The target is a GntR family transcriptional regulator from Bacillales.

Target sequence: MIKRVQFDNRNLYERVYIYLRDKIVLNQLPPGSRINYEELIEELGVSKTPLRDAINRLQQEGLIEVKPRSGTFVSIPKVKDIIEIYDVRKALESQAVQLASQRIPKIELESLLREAEHAEAEIKNGNVESFFQADRRLHRTIIQYSDNRRLITFMNTLELQIKWFGIIIAKNSDRPLQANDMHKRFLIAMYNSKIDEAKKLMEEHIEEIKLYTVADYS

Starting nanobody, numbered sequentially along the chain: QVQLQESGGGLVQPGGSLRLSCAASGFTINTYVMGWFRQAPGKEREFVAASLSLVGKTNYADSVKGRFTISTDNAKNTVYLQMNSLNSGDTAVYYCAANEYVRIELLRRGELVYWGQGTQVTVSS

Predicted complex (target, then binder):
């Protein structure tokens, strides 16, 4: 007996999962925050089952930790996990710059640079949202233009963690401005066919973000 | 296997100085929050100092600020506690502590911490 009630339950689980995931990844539920099941059940109008299933998935993804007798909490990253993710990111994105330099059209580089210039203006006006969108598109575009299926796949597996870590930078207005300056610099290097310089700037950019992430989470 | 081995404890006169060492094995100290605690006779173990060396962050208990310095030598995988201007209130067993989580506050509260065996520091005239 396949009914709309059964289909609605599956959609409910997915909507609860996305709601919680986005709250965590966007730092609206900070690391170490307690997850209150009863408040969520009442707020979202859901039963215990779809909420528990969503939390189990988030636990498997490393965003939530269930501590017996203590409660359910948004995870606190380990120092080593942050280091390892950014070390892999640095190696793969540096190679992506090398590969993409042969394929990325100059008009696409110009588009990315315009977005970075817009983001700079918005940061100076106290708005960091344009920076996050420009940052995500810039890195994703370079990765896609690498045209290396294995590199793209590996970067996709890190995407959720990288997004989660990246939102922390927004707490300090100087950090988005510094990161955006690095974006402009390596885009200009790519545009001018200074590929070794562009790779080095990308590596420096990722290393800076790693250190800022560890500092801001600590 | 995380292992912490303290050394450098001993007897020292008031106003003196002492440097404690903690050699770590089974992990790299710049991937952990490293720290020191102490436990005086009849008292609870209390936080002394913490360091996240990767980003140069340090944190001290108020009672030791300006007198104690935590530092690291990553090449030796060793954390130090330089203790100056010692007084009788500093007499305690000192424990090296390590926490793999990024939040220094977890170490401060003694949560999810790996402990060394401790080294005795005695300040007496």
């Amino acid at each position: 007996m396949i009914k709309r009630v059964q289909f609605d339950n599956r959609n409910l689980y997915e909507r609860v999962y996305i709601y919680l995931r986005d709250k965590i990844v966007l730092n609206q539920l900070p690391p170490g925050s307690r997850i209150n099941y009863e408040e969520l059940i009442e707020e979202l109008g859901v039963s215990k089952t779809p909420l528990r299933d969503a939390i189990n998935r988030l636990q498997q993804e490393g965003l939530i930790e269930v501590k017996p007798r203590s409660g359910t909490f948004v995870s606190i990253p380990k120092v080593k996990d942050i280091i390892e993710i950014y070390d892999v990111r640095k190696a793969l994105e540096s190679q992506a710059v090398q590969l993409a330099s042969q394929r990325i059209p100059k008009i696409e580089l110009e588009s990315l640079l315009r977005e970075a210039e817009h983001a700079e203006a918005e940061i100076k006006n106290g708005n960091v949202e344009s920076f996050f969108q420009a940052d995500r598109r810039l890195h994703r575009t370079i990765i896609q233009y690498s045209d290396n299926r294995r590199l793209i796949t590996f970067m996709n597996t890190l995407e959720l963690q990288i997004k989660w870590f990246g939102i922390i930078i927004a707490k300090n207005s100087d950090r988005p401005l510094q990161a955006n300056d690095m974006h402009k610099r390596f885009l200009i290097a790519m545009y001018n066919s200074k590929i070794d310089e562009a790779k080095k700037l990308m590596e420096e950019h990722i290393e800076e973000i790693k250190l800022y992430t560890v500092a801001d989470y600590s | 296997q995380v292992q912490l081995q303290e050394s450098g404890g001993g007897l020292v006169q008031p106003g003196g100085s002492l440097r404690l060492s903690c050699a770590a094995s089974g992990f790299t100290i710049n991937t952990y929050v490293m720290g020191w605690f102490r436990q005086a006779p009849g008292k609870e173990r209390e936080f002394v100092a913490a360091s996240l060396s990767l980003v140069g962050k340090t944190n001290y208990a108020d009672s030791v600020k300006g007198r104690f310095t935590i530092s690291t030598d990553n090449a030796k995988n060793t954390v130090y506690l330089q203790m100056n201007s010692l007084n009788s209130g500093d007499t305690a067993v000192y424990y090296c502590a390590a926490n793999e989580y990024v939040r220094i506050e977890l170490l401060r509260r003694g949560e999810l911490v790996y402990w060394g065996q401790g080294t005795q520091v005695t300040v007496s005239s």

All structures and outcomes described here are computed predictions that have not been verified by measurement.

## Mutant 1: L54Y/R103V

Provided L54Y/R103V is present, the binder's hold on the target is predicted to tighten. In CDR2, L54 lies against target I83, L211 and V214. Tyrosine trades V214 for K210, with which it forms a hydrogen bond. In CDR3, R103V gives up a hydrogen bond to the backbone of target P31 and leaves only glancing contacts. Tyrosine plausibly suits a nonpolar patch with a polar rim, but either mutation could explain the gain. Both enter the baseline.

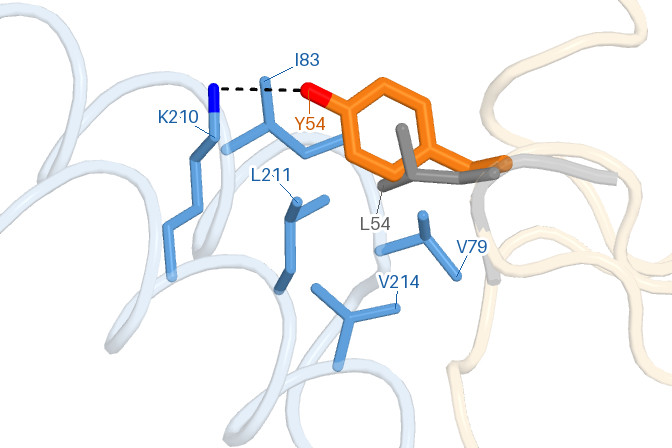
L54Y near target I83, K210, L211 and V214, with the old side chain gray, the new one orange and target residues blue. These views use one predicted model apiece and draw its polar contacts as dashes; the discussion ignores those that don't recur across predictions.

## Mutant 2: Y54D

Y54D brings a large loss in predicted affinity. The model cannot place the aspartate reliably, so its contacts are unknown. A short, charged side chain is probably a poor substitute for a ring covering target I83 and L211, even with K210 nearby. The baseline keeps Y54.

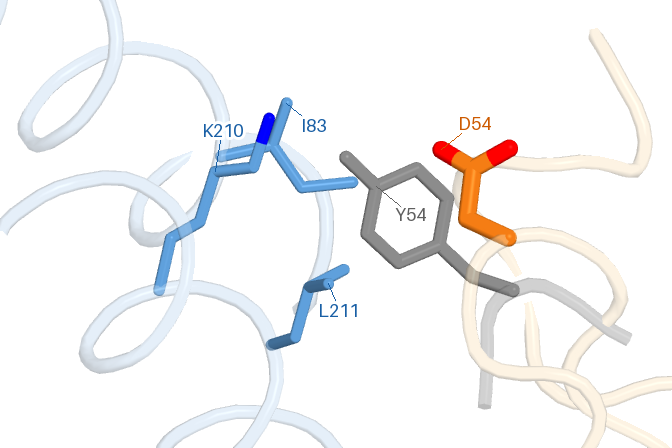
Y54D with target I83, K210 and L211.

## Mutant 3: K57M

The predicted effect of K57M on binding is detrimental. In CDR2, K57 forms hydrogen bonds to target S218 and the backbone of A215. Methionine rests against S218 but makes neither bond, which suggests that lysine's polar tip matters. K57 stays.

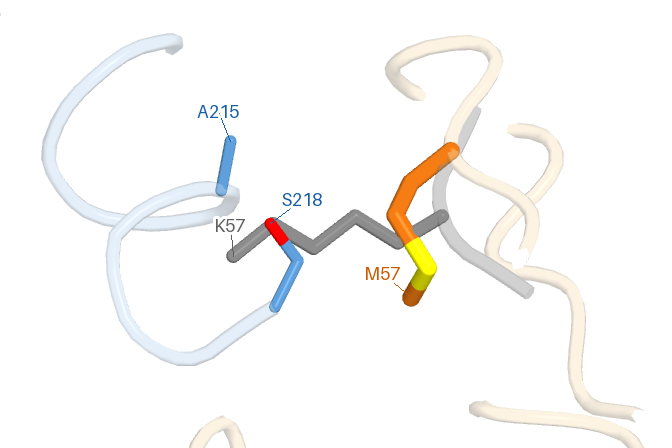
K57M beside target A215 and S218.

## Mutant 4: V55I/N99S

With V55I/N99S, the binder is expected to outperform the baseline. In CDR2, isoleucine meets target V214 and A215 just as valine does, while CDR3 position 99 has no stable target contact with either side chain. Binder K57 loses its bond to the target A215 backbone. Extra nonpolar bulk at 55 may help, but the contacts do not explain the gain. Both mutations are carried forward.

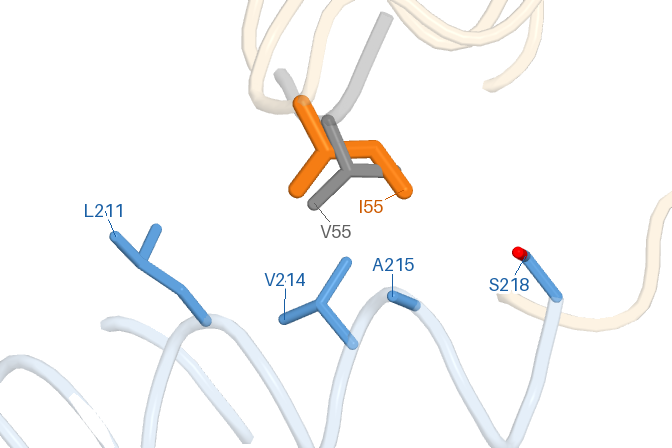
V55I among target L211, V214, A215 and S218.

## Mutant 5: T31P

With T31P present, the binder's modelled hold loosens sharply. In CDR1, threonine touches target K80 and I83, whereas proline reaches only K80. Proline also restricts the backbone and removes its amide hydrogen, so a disturbed loop may add to the cost of the lost contact. The baseline is unchanged.

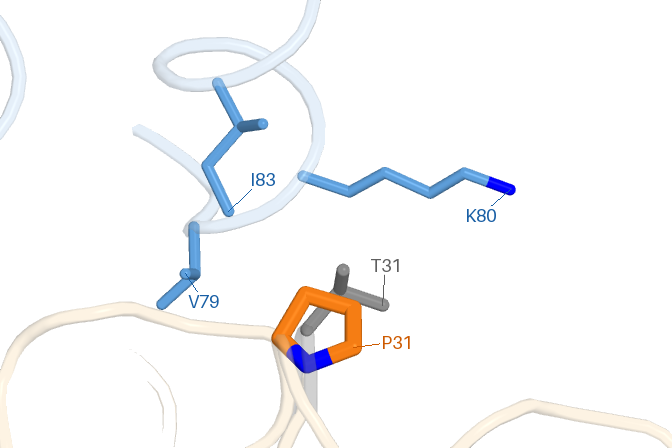
T31P near target V79, K80 and I83.

## Mutant 6: K57R/I104Y

K57R/I104Y lowers predicted affinity. Arginine keeps the hydrogen bond to target S218 and adds bonds to the backbone of A215 and S218. In CDR3, Y104 lies against target S218 as isoleucine does and gains a backbone bond with Y217. These contacts do not account for the loss, a reminder that added hydrogen bonds need not improve a design. Neither mutation is kept.

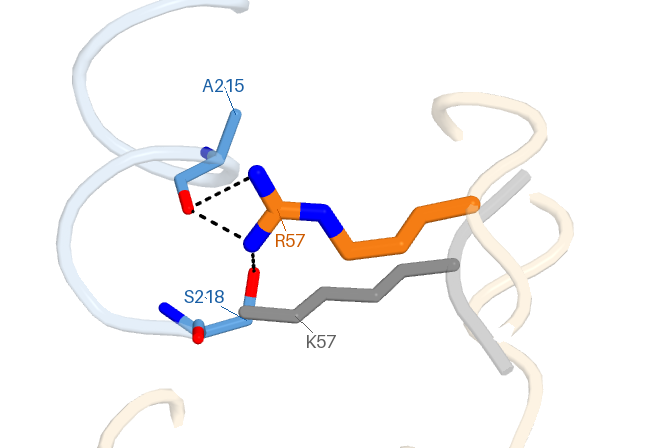
K57R beside target A215 and S218.

## Mutant 7: V102K/I104K

The computed effect of V102K/I104K on binding is unfavorable. In CDR3, V102 nestles among target P77, V79, I82, V214, Y217 and S218, with a backbone hydrogen bond to P77. Lysine retains only the Y217 contact, and binder position 104 loses touch with target S218. Charge probably fits badly in this largely nonpolar site, although the two mutations cannot be judged separately. Both are dropped.

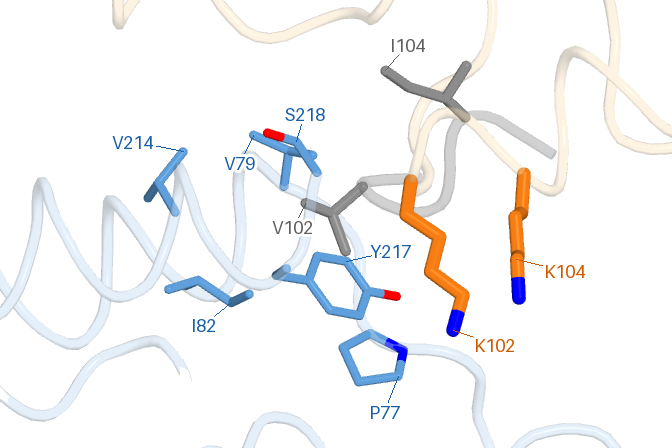
V102K/I104K with target P77, V79, I82, V214, Y217 and S218.

## Mutant 8: I55F

I55F is predicted to give a better binder than the baseline. Isoleucine touches target V214 and A215, while phenylalanine leaves A215 and spans I83, K210, L211 and V214. The ring appears to bridge nonpolar surfaces on two target helices. Its neighbors adjust too: binder Y54 loses target L211, and binder K57 exchanges its bond to target S218 for a salt bridge with D216. F55 joins the baseline.

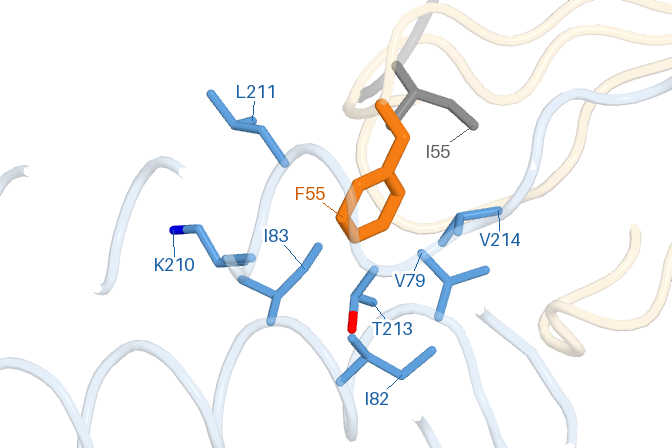
I55F among target residues including I83, K210, L211 and V214.

## Mutant 9: F55V/V113A

Once F55V/V113A is introduced, the binder's hold is expected to loosen. Valine at 55 falls back to target V214 and A215, giving up I83, K210 and L211. CDR3 position 113 makes no lasting target contact before or after. Loss of the ring is the likelier cause, in line with mutant 8, though V113A may contribute. The baseline stands.

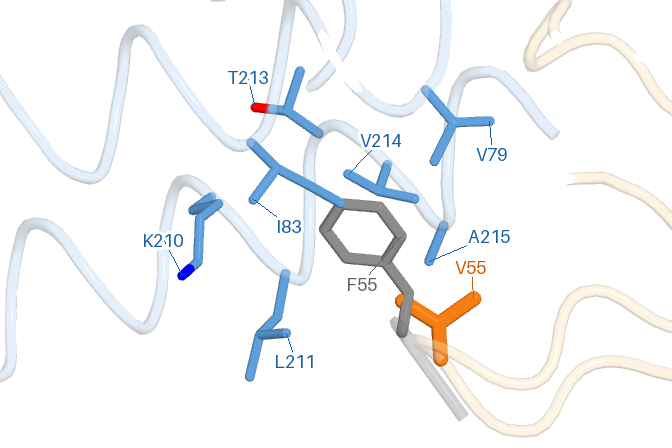
F55V near target I83, K210, L211, V214 and A215.

## Mutant 10: L52Y/Y101F

L52Y/Y101F produces a steep drop in predicted affinity. In CDR2, L52 touches target V79, V214 and Y217, but tyrosine keeps only V214. The salt bridge from binder K57 to target D216 also disappears. In CDR3, F101 preserves tyrosine's contacts with target I76 and K78. Crowding at 52 is therefore a reasonable, though unproven, explanation. Neither mutation is retained.

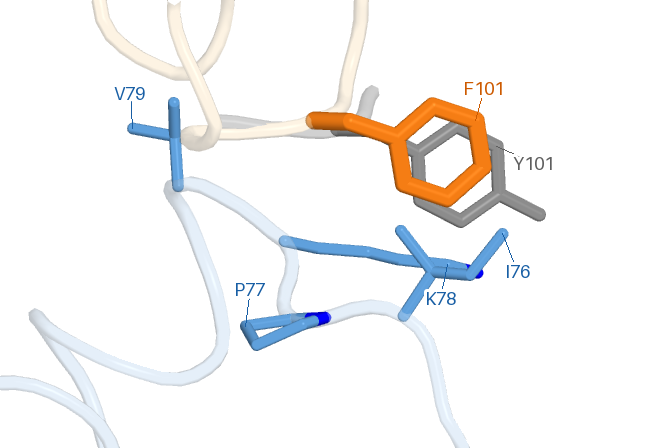
Y101F beside target I76, P77, K78 and V79.

## Mutant 11: Y32A/L112Q

The modelled effect of Y32A/L112Q on binding is detrimental. CDR1 position 32 only grazes target V79 with either side chain. In CDR3, L112 brushes target I76, and glutamine brushes both I76 and K67. Such faint contacts explain little, and the original residues may instead support the binder's own loops. Both originals stay.

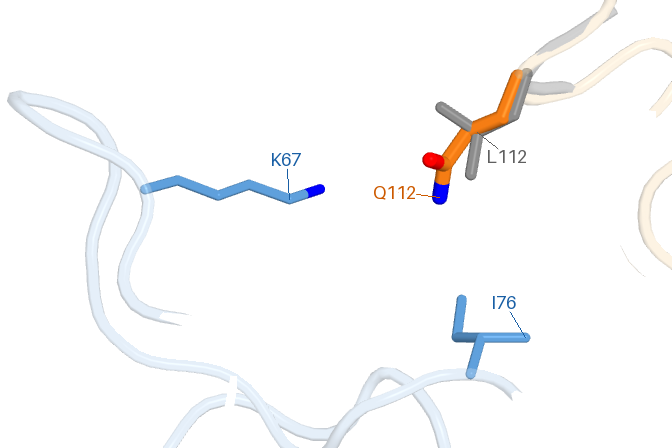
L112Q near target K67 and I76.

## Mutant 12: K57F

With K57F, the design is expected to bind far more weakly than the baseline. Lysine lies along target V214, D216 and Y217 and pairs its charge with D216. Phenylalanine instead touches L211, V214, A215 and S218, and cannot form the salt bridge. Binder N59 also loses target Y217, and binder V102 loses target I169. As with methionine, nonpolar contact seems unable to replace lysine's polar interactions, and K57 is retained.

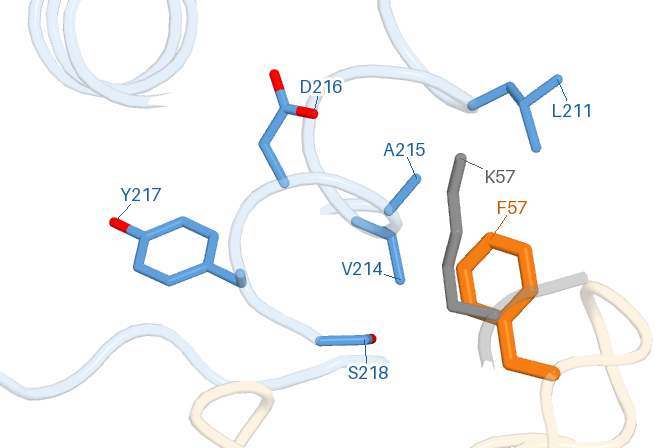
K57F among target L211, V214, A215, D216, Y217 and S218.

## Mutant 13: N59R

Provided N59R is present, the binder's predicted hold weakens. In CDR2, asparagine rests against target Y217, whereas arginine forms a hydrogen bond to the backbone of S218. Binder K57 loses its salt bridge with target D216, which may outweigh the new bond. The baseline keeps N59.

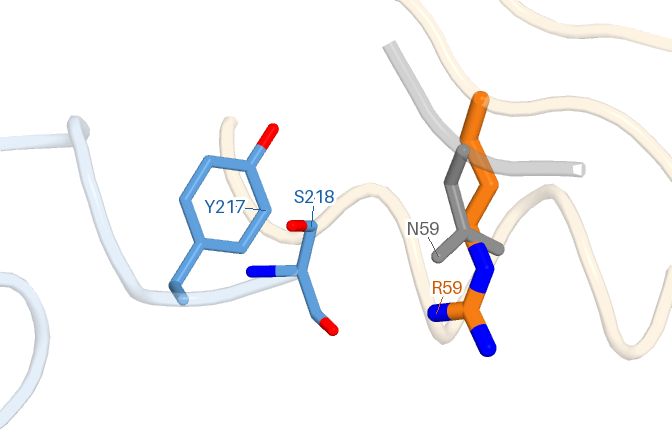
N59R beside target Y217 and S218.

## Mutant 14: L112E

L112E leaves predicted affinity about level with the baseline. Glutamate replaces a light touch on target I76 with a salt bridge to K67, while binder L52 loses contact with target V214. A charge pair at the edge of an interface may do little more than repay the cost of displacing water. The mutation is not adopted.

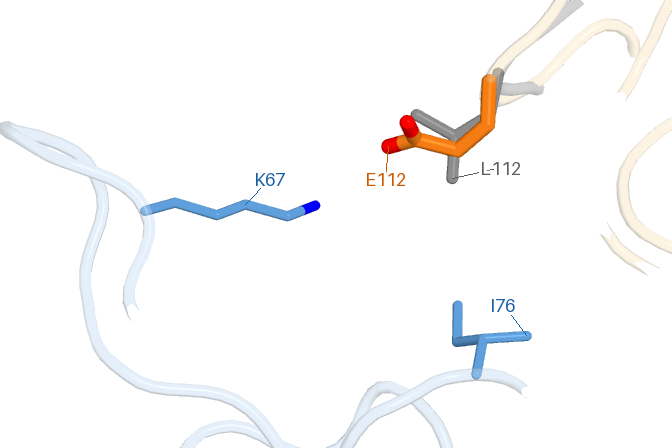
L112E near target K67 and I76.

## Mutant 15: Y32W/L106V

The predicted effect of Y32W/L106V on binding is strongly detrimental. Tryptophan loses tyrosine's faint contact with target V79, while CDR3 position 106 still meets target I76 as valine. These small changes in contact do not explain so large a loss. Both mutations are discarded.

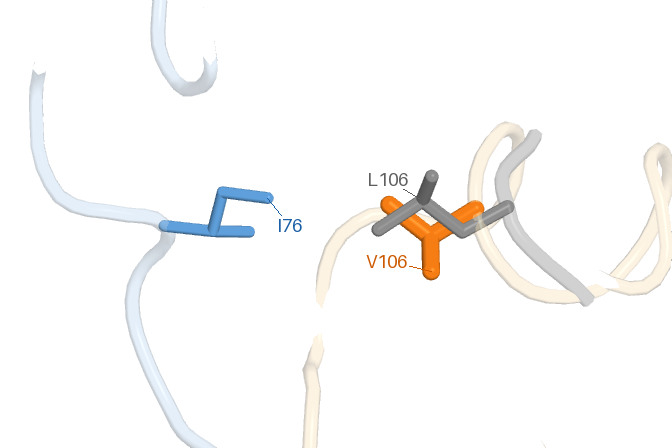
L106V beside target I76.

## The resulting design

The best design is mutant 8, which differs from the start by L54Y/V55F/N99S/R103V. It is predicted to bind far better than the starting nanobody, with moderate confidence in the modelled interface.

Final sequence: QVQLQESGGGLVQPGGSLRLSCAASGFTINTYVMGWFRQAPGKEREFVAASLSYFGKTNYADSVKGRFTISTDNAKNTVYLQMNSLNSGDTAVYYCAASEYVVIELLRRGELVYWGQGTQVTVSS

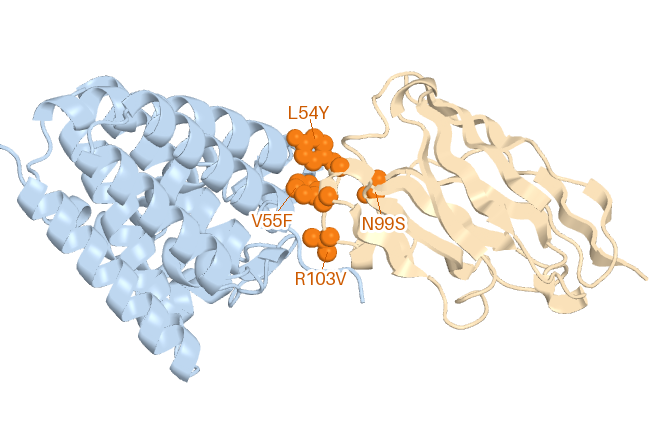
The whole final complex, with the target pale blue, the binder pale orange and side chains that differ from the start as orange spheres.

## What the predictions favor

The predictions favor aromatic side chains at binder positions 54 and 55, covering the target helices around I83, K210, L211 and V214. Phenylalanine at 55 has the most direct support, and tyrosine at 54 adds a hydrogen bond to target K210. Binder position 57 does best with lysine, which pairs with target D216.

In CDR3, the favored design keeps a small, nonpolar V102 among target P77, V79, I82 and V214. Binder Y101 and L106 cover target I76, and binder E100, which no mutant tests, forms a salt bridge with target K78. Binder L52, N59 and I104 meet target Y217, while binder T31 meets target K80 and I83.

In the binder, the predictions argue against aspartate at 54, proline at 31, nonpolar residues at 57 and arginine at 59. Paired mutations also cast suspicion on lysines at 102 and 104, a larger residue at 52 and replacements for Y32. Overall, broader nonpolar coverage of the target helices fares better than extra polar bonds around the edge of the site.